# Side-chain choices in a minibinder against a helix-turn-helix domain protein

The target was a helix-turn-helix domain protein, or possibly one domain of it. Its modelled binding site combined hydrophobic and charged helix residues with mostly polar loops.

Target sequence: MRKASENIRAILAENIRNFRHKKNFSQEELAEKCGLHRTYIGSVERGERNVTLSTLEVLASTLGVSVPELLSKDARP

Starting minibinder, 77 residues: SRFRRLRRKLRRAIRLAKRKGLPEATRLAKELLVVLMRVEAQSEEEFRSEAIAFFENLLGQFSREFFTPGEIAGINQ

The predicted pose of the binder on its target:
């Protein structure tokens, strides 16, 4: 169950995971499409890593969403 | 508060981006403000510093991408 107060890294992690699944991308496939290492994607999806703005932009573009959608708690369609 | 200061900086960034005729920067800054306000409303005390650091980093990267050092200094006052 999602906590009432989540840190921003947890929100980003959940959104990336959800949008990745909507595209049917594995972590490996998402990483390849973004030019990132799979372990980096894993770290972000576990809420263990902050990302740069450029990484947010490439993730958003690859997943077909916007940067705010990646960072918003209620971003899922 | 630290969230209030960040909101003020983002509003200044929005005004500057509009004045410079930068529609994509304007849109992104507005969207970051919306997300910041949502995170402020939802953050427990223990996660507040992490959220603030996250947004301070993003605002810094955003500002360096679109603004001159003098303009950045004005936003940060």
């Amino acid at each position: 169950m999602r906590k009432a107060s989540e840190n921003i890294r947890a929100i980003l992690a959940e959104n990336i995971r959800n949008f990745r699944h909507k595209k049917n991308f594995s972590q490996e496939e998402l990483a390849e499409k973004c030019g990132l290492h799979r372990t980096y994607i894993g770290s972000v999806e576990r809420g263990e890593r902050n990302v740069t703005l450029s990484t947010l932009e490439v993730l958003a573009s690859t997943l077909g969403v916007s940067v705010p959608e990646l960072l918003s708690k209620d971003a899922r369609p | 508060s630290r969230f209030r200061r960040l909101r003020r900086k983002l509003r200044r960034a929005i005004r500057l981006a509009k004045r410079k005729g930068l529609p994509e920067a304007t849109r992104l800054a507005k969207e970051l403000l919306v997300v910041l306000m949502r995170v402020e409303a939802q953050s427990e005390e223990e996660f507040r510093s992490e959220a603030i650091a996250f947004f301070e980093n993003l605002l810094g990267q955003f500002s360096r991408e679109f603004f001159t050092p003098g303009e950045i200094a004005g936003i940060n006052q």

The target's helices contributed I8, R9, I11, L12, L53, L56, E57, V67, P68, E69 and L71 to the site, and its loops contributed S5, E6, N7, N50, V51, T52, S72 and K73.

All structures and binding changes were computed, not measured, and reflect how a prediction model rated each interface. Each candidate was made from the working design, the best so far, and replaced it only if predicted to be better. The starting binder could not be placed reliably on the target.

## 1. E50->D + E65->Y

Making E50->D + E65->Y in binder helix 3 left the modelled interaction essentially unchanged. One acidic side chain became shorter and another aromatic, but the placement stayed uncertain. The starting sequence remained the working design.

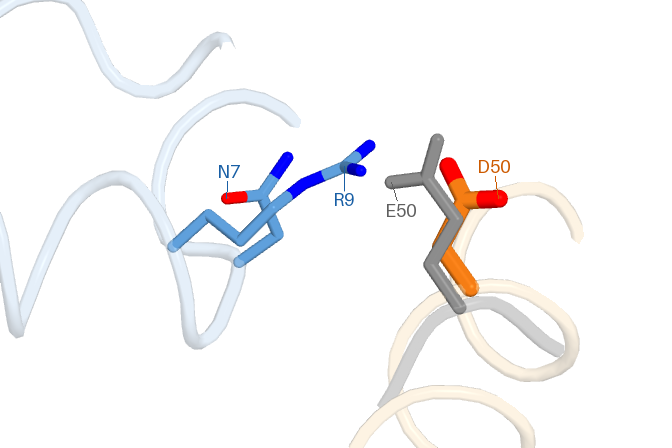
Binder E50->D with target N7 and R9, showing the old side chain in gray, the new in orange and target residues in blue. Here and below, any dashes link polar atoms that lie close in one sampled model; the discussion ignores those that don't recur across predictions.

## 2. V35->K + E65->R

V35->K + E65->R, in binder helices 2 and 3 respectively, brought a predicted loss. Both mutations added positive charge, but neither design had dependable contacts to explain the result.

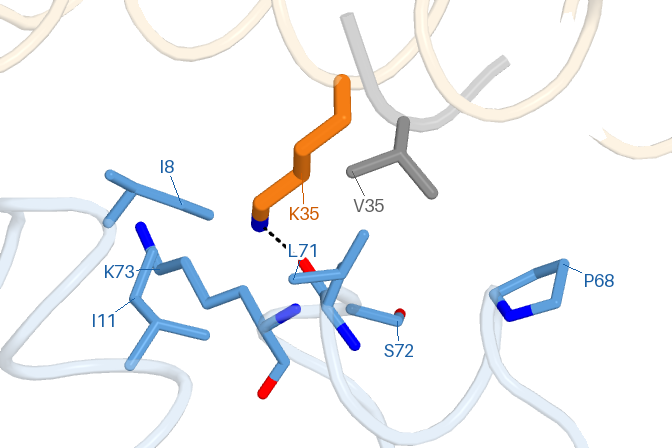
Binder V35->K with target I8, I11, P68, L71, S72 and K73.

## 3. V35->I + Q61->K

With V35->I + Q61->K, the modelled interaction got weaker. The binder gained hydrophobic bulk on helix 2 and a positive charge on helix 3. Its placement was still unresolved, leaving the cause unclear.

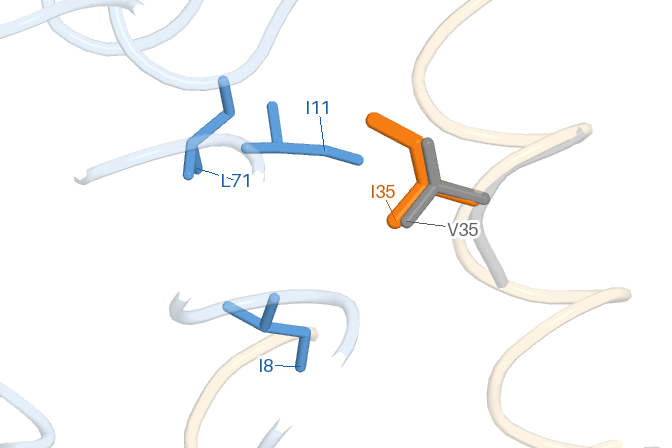
Binder V35->I with target I8, I11 and L71, the old binder superimposed on the new pose.

## 4. F54->M

The single mutation F54->M gave a predicted loss. A flexible chain replaced an aromatic ring on binder helix 3, suggesting that the ring was useful, although no reliable contacts showed how.

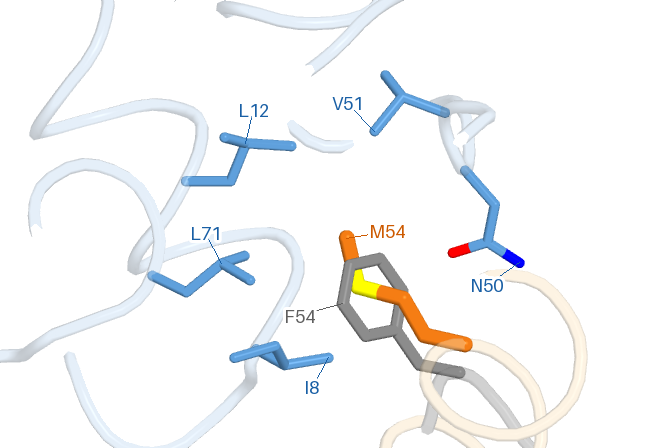
Binder F54->M with target I8, L12, N50, V51 and L71.

## 5. E31->D

E31->D, in binder helix 2, strengthened the modelled interaction and entered the working design. The binder now took a well-defined position, with its D31 against target P68. Aspartate keeps glutamate's charge but is one methylene shorter, so the benefit probably came from a better fit beside the proline ring.

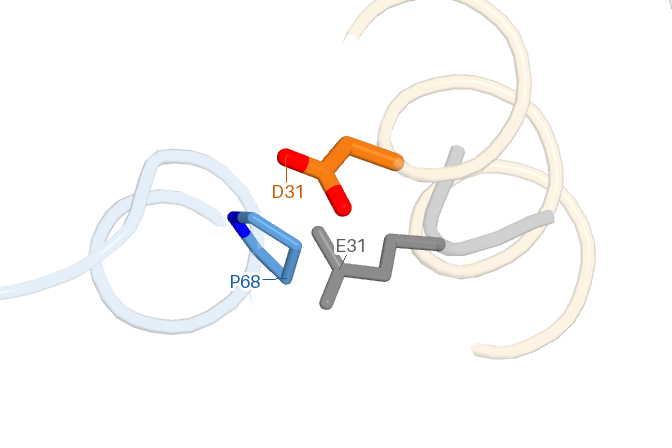
Binder E31->D with target P68.

## 6. K30->E + D31->E

A predicted loss followed K30->E + D31->E. Binder K30 had made no consistent target contact, whereas D31 had rested on target P68. The placement became uncertain again. Undoing the previous gain could account for this, although the neighbouring charge reversal may have contributed.

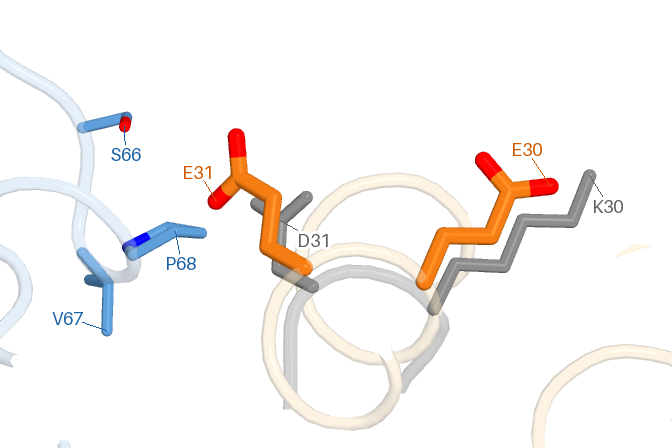
Binder K30->E + D31->E with target S66, V67 and P68.

## 7. F54->W + Q61->D

The modelled interaction got stronger with F54->W + Q61->D, and both helix 3 mutations were carried forward. Binder F54 had touched target I8 and L71. Tryptophan kept those contacts, reached target N50 and L56, and hydrogen-bonded to the backbone of target V51. Its indole offers a broader surface and an NH donor, a plausible match for a hydrophobic patch edged by a loop.

Binder D61 stayed against target L53 but lost glutamine's hydrogen bond to that residue's backbone and its contact with target T52. Elsewhere, binder V34, R38 and V39 gained contacts with target P68, S72 and I8, respectively. Neither mutation was tested alone, so the credit could not be divided.

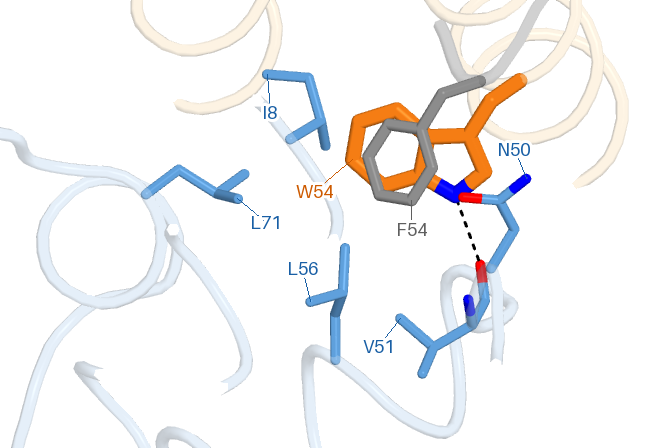
Binder F54->W with target I8, N50, V51, L56 and L71.

## 8. E50->Q + F62->R

E50->Q + F62->R caused a large predicted loss and left the binder without a reliable position. On helix 3, binder E50 had formed a salt bridge with target R9, and binder F62 had lain against target L53. Neutral glutamine cannot form that bridge, and charged arginine is a poor partner for leucine, so either mutation could have been costly.

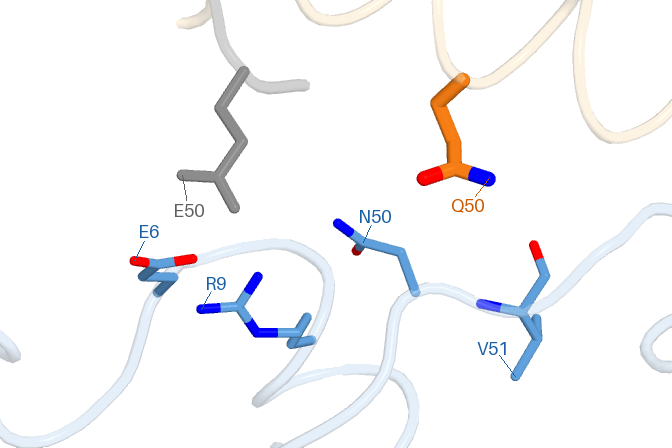
Binder E50->Q with target E6, R9, N50 and V51, the candidate superimposed on the earlier pose.

## 9. W54->V + L58->T

After W54->V + L58->T, the modelled interaction was far weaker and its geometry uncertain. Valine could hardly reproduce the reach of binder W54 across target I8, N50, L56 and L71, and its side chain cannot hydrogen-bond. Binder L58, one turn along, had covered target T52, L53 and L56. Shrinking both probably removed much of the buried hydrophobic surface.

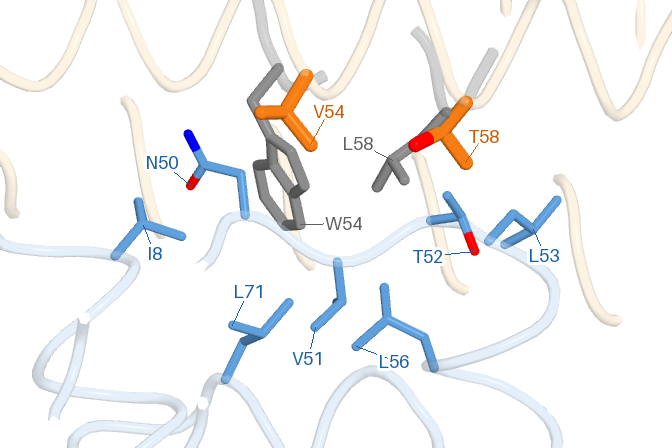
Binder W54->V + L58->T, superimposed on the earlier pose, with target I8, N50, V51, T52, L53, L56 and L71.

## 10. L28->N + R38->K

The helix 2 pair L28->N + R38->K produced a large predicted loss, with no trustworthy placement. Binder L28 had met target L53 and E57, while binder R38 had hydrogen-bonded to target S72 and the backbone of P68. Asparagine is less suited to hydrophobic packing, and lysine lacks arginine's broad array of donors. Either difference may have mattered.

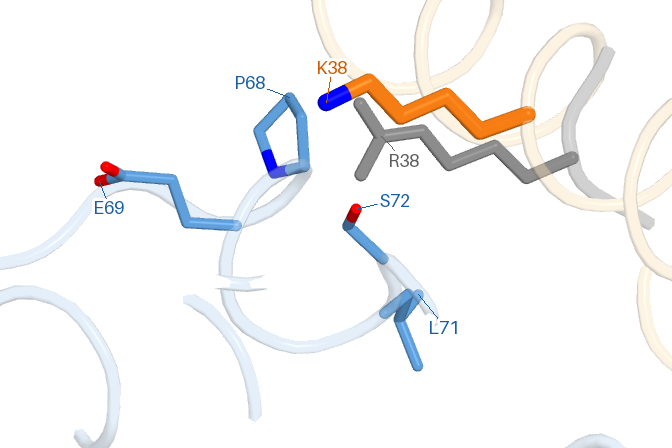
Binder R38->K with target P68, E69, L71 and S72.

## 11. D61->T

D61->T alone made the modelled interaction much weaker. Binder D61 had touched target L53, and with threonine the placement became unreliable. That contact hardly explained so large an effect. Threonine's branching near the backbone may have suited this part of helix 3 less than aspartate or the earlier glutamine.

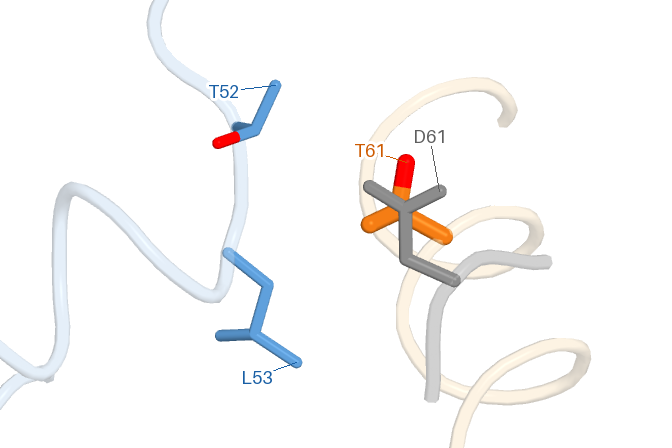
Binder D61->T with target T52 and L53.

## 12. D31->W + R38->W

A large predicted loss came with D31->W + R38->W. Both original binder residues had rested against target P68, and the candidate found no dependable position. Two bulky rings may have crowded the proline, besides removing the arginine's hydrogen bonds.

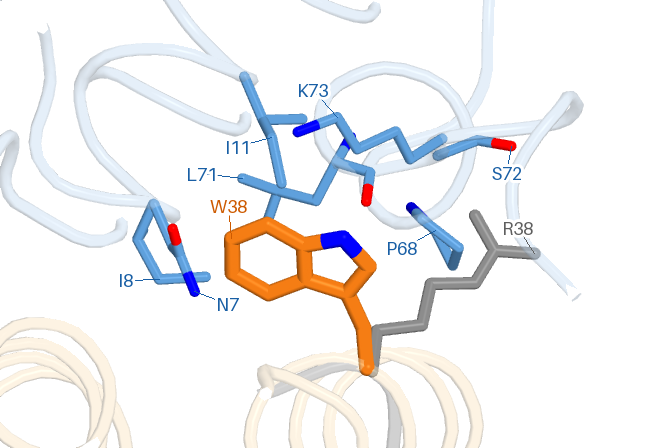
Binder R38->W, superimposed on the earlier pose, with target N7, I8, I11, P68, L71, S72 and K73.

## 13. E50->N + A51->V

E50->N + A51->V sharply weakened the modelled interaction and left the placement unresolved. As in candidate 8, the binder lost the charge that had paired with target R9. Binder A51 had only grazed target I8, but the larger valine might have fitted poorly, so the salt bridge was again not the only suspect.

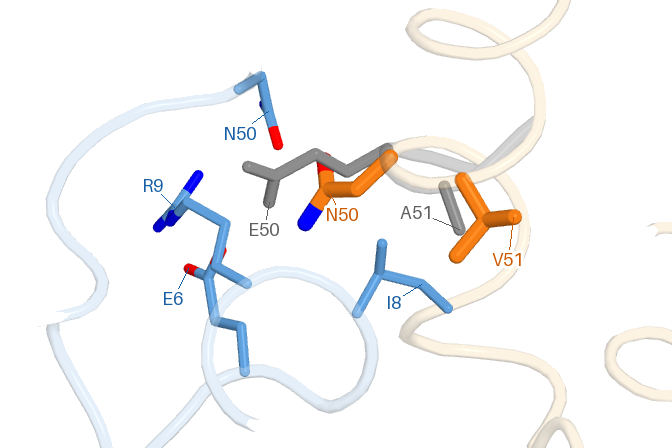
Binder E50->N + A51->V, superimposed on the earlier pose, with target E6, I8, R9 and N50.

## 14. Q42->L + L58->M

For Q42->L + L58->M, the predicted loss was large. Binder Q42, on helix 2, had contacted target I11 and K73, hydrogen-bonded to the backbone of target L71 and K73, and bonded through its own backbone to target N7. Leucine kept only the packing against K73. Binder M58 still touched target T52 and L53 but no longer L56. Lost hydrogen bonds and reduced packing were both plausible causes.

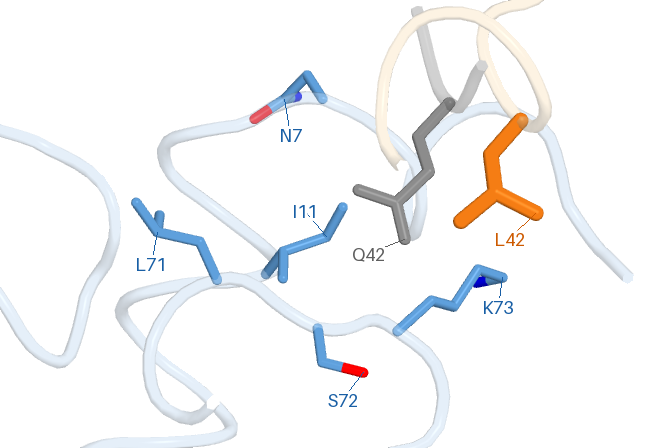
Binder Q42->L with target N7, I11, L71, S72 and K73.

## 15. L28->I + V35->A

L28->I + V35->A made the modelled interaction far stronger, and this candidate became the working design. Binder I28 kept leucine's contacts with target L53 and E57, while binder A35 stayed on target P68 but no longer reached L71.

Elsewhere, binder R27 gained a salt bridge with target E57, and binder L32 met target L53. Binder D31 now lay near the like charge of target E57, whereas binder E65 no longer did, and binder R38 lost its packing against target S72. A smaller residue at binder position 35 may have let helix 2 settle differently. That would fit the losses with larger residues in candidates 2 and 3, although none of these mutations was isolated.

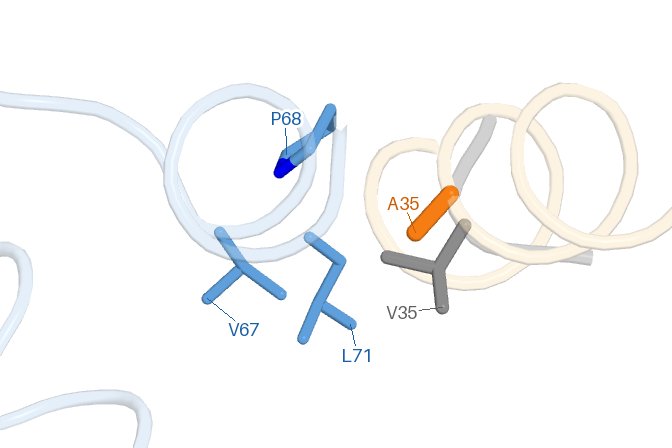
Binder V35->A with target V67, P68 and L71.

## 16. F47->M + F55->V

The helix 3 mutations F47->M + F55->V led to a large predicted loss and an uncertain placement. Binder F47 had lain along target loop residues S5, E6 and N7, and binder F55 against target L71. Flexible methionine and short valine probably could not replace those broad aromatic surfaces, though their separate effects were unknown.

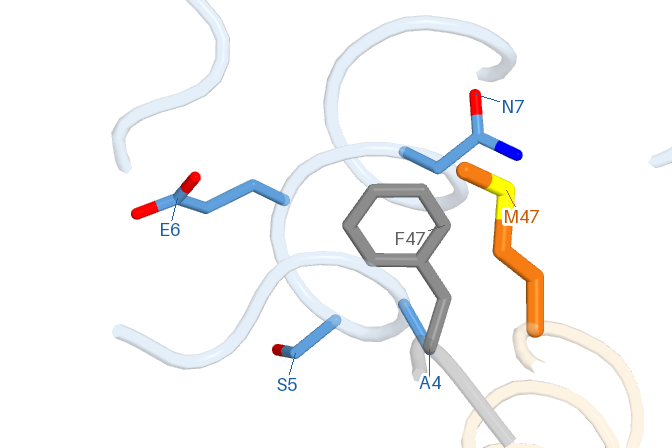
Binder F47->M with target A4, S5, E6 and N7.

## 17. R27->N + V34->I

With R27->N + V34->I in helix 2, the modelled interaction got weaker. Binder N27 lost arginine's salt bridge to target E57 and found no lasting partner, while binder I34 touched target P68 as valine had. The contacts pointed toward the missing bridge, without excluding a cost from isoleucine's extra bulk.

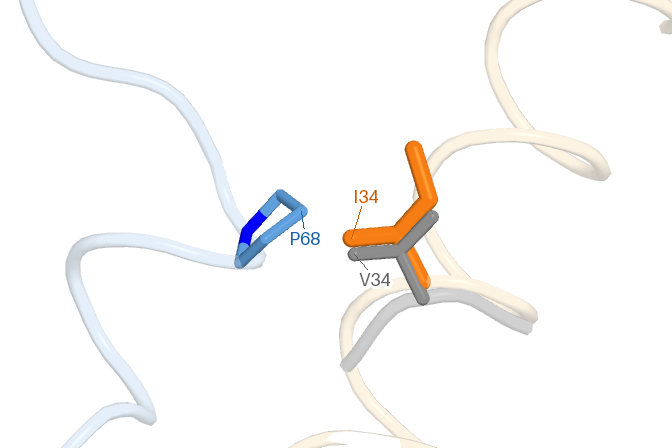
Binder V34->I with target P68.

## The resulting design and the target's preferences

Candidate 15 was the best overall, with a far stronger modelled interaction than the start and a confidently predicted interface. It carried L28->I + E31->D + V35->A + F54->W + Q61->D.

Final sequence: SRFRRLRRKLRRAIRLAKRKGLPEATRIAKDLLVALMRVEAQSEEEFRSEAIAWFENLLGDFSREFFTPGEIAGINQ

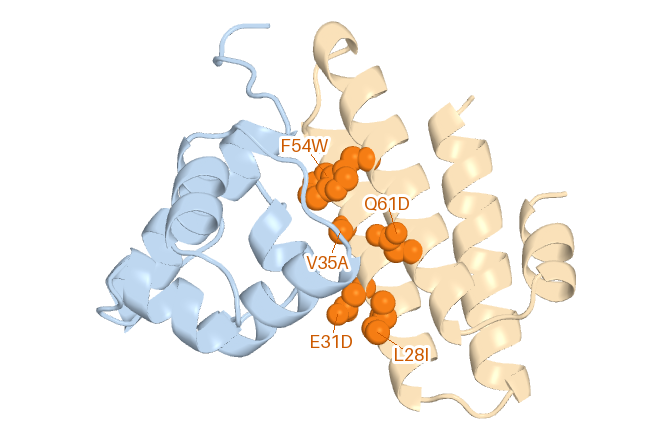
The final complex, with the target pale blue, the binder pale orange and side chains that differ from the start as orange spheres.

The predictions favored a hydrophobic face built from binder helices 2 and 3, although paired mutations left many individual preferences tentative. Binder position 54 suited a large aromatic donor, with tryptophan spanning target I8, L56 and L71 and bonding to the V51 backbone. Binder I28, L32, L58 and F62 surrounded target L53, while the rings of binder F47 and F55 covered the target's S5 to N7 loop and L71. Beside target P68, the short binder residues D31 and A35 were favored.

Around this face, the predictions favored matched polar partners: binder R27 and E50 opposite target E57 and R9, and binder R38, Q42 and D61 hydrogen-bonding to target S72, the L71 and K73 backbone, and the L53 backbone, respectively. They argued against adding bulk at binder positions 31 and 35, shrinking the aromatic residues, replacing L58, placing threonine at 61, or removing the groups that formed those salt bridges and hydrogen bonds.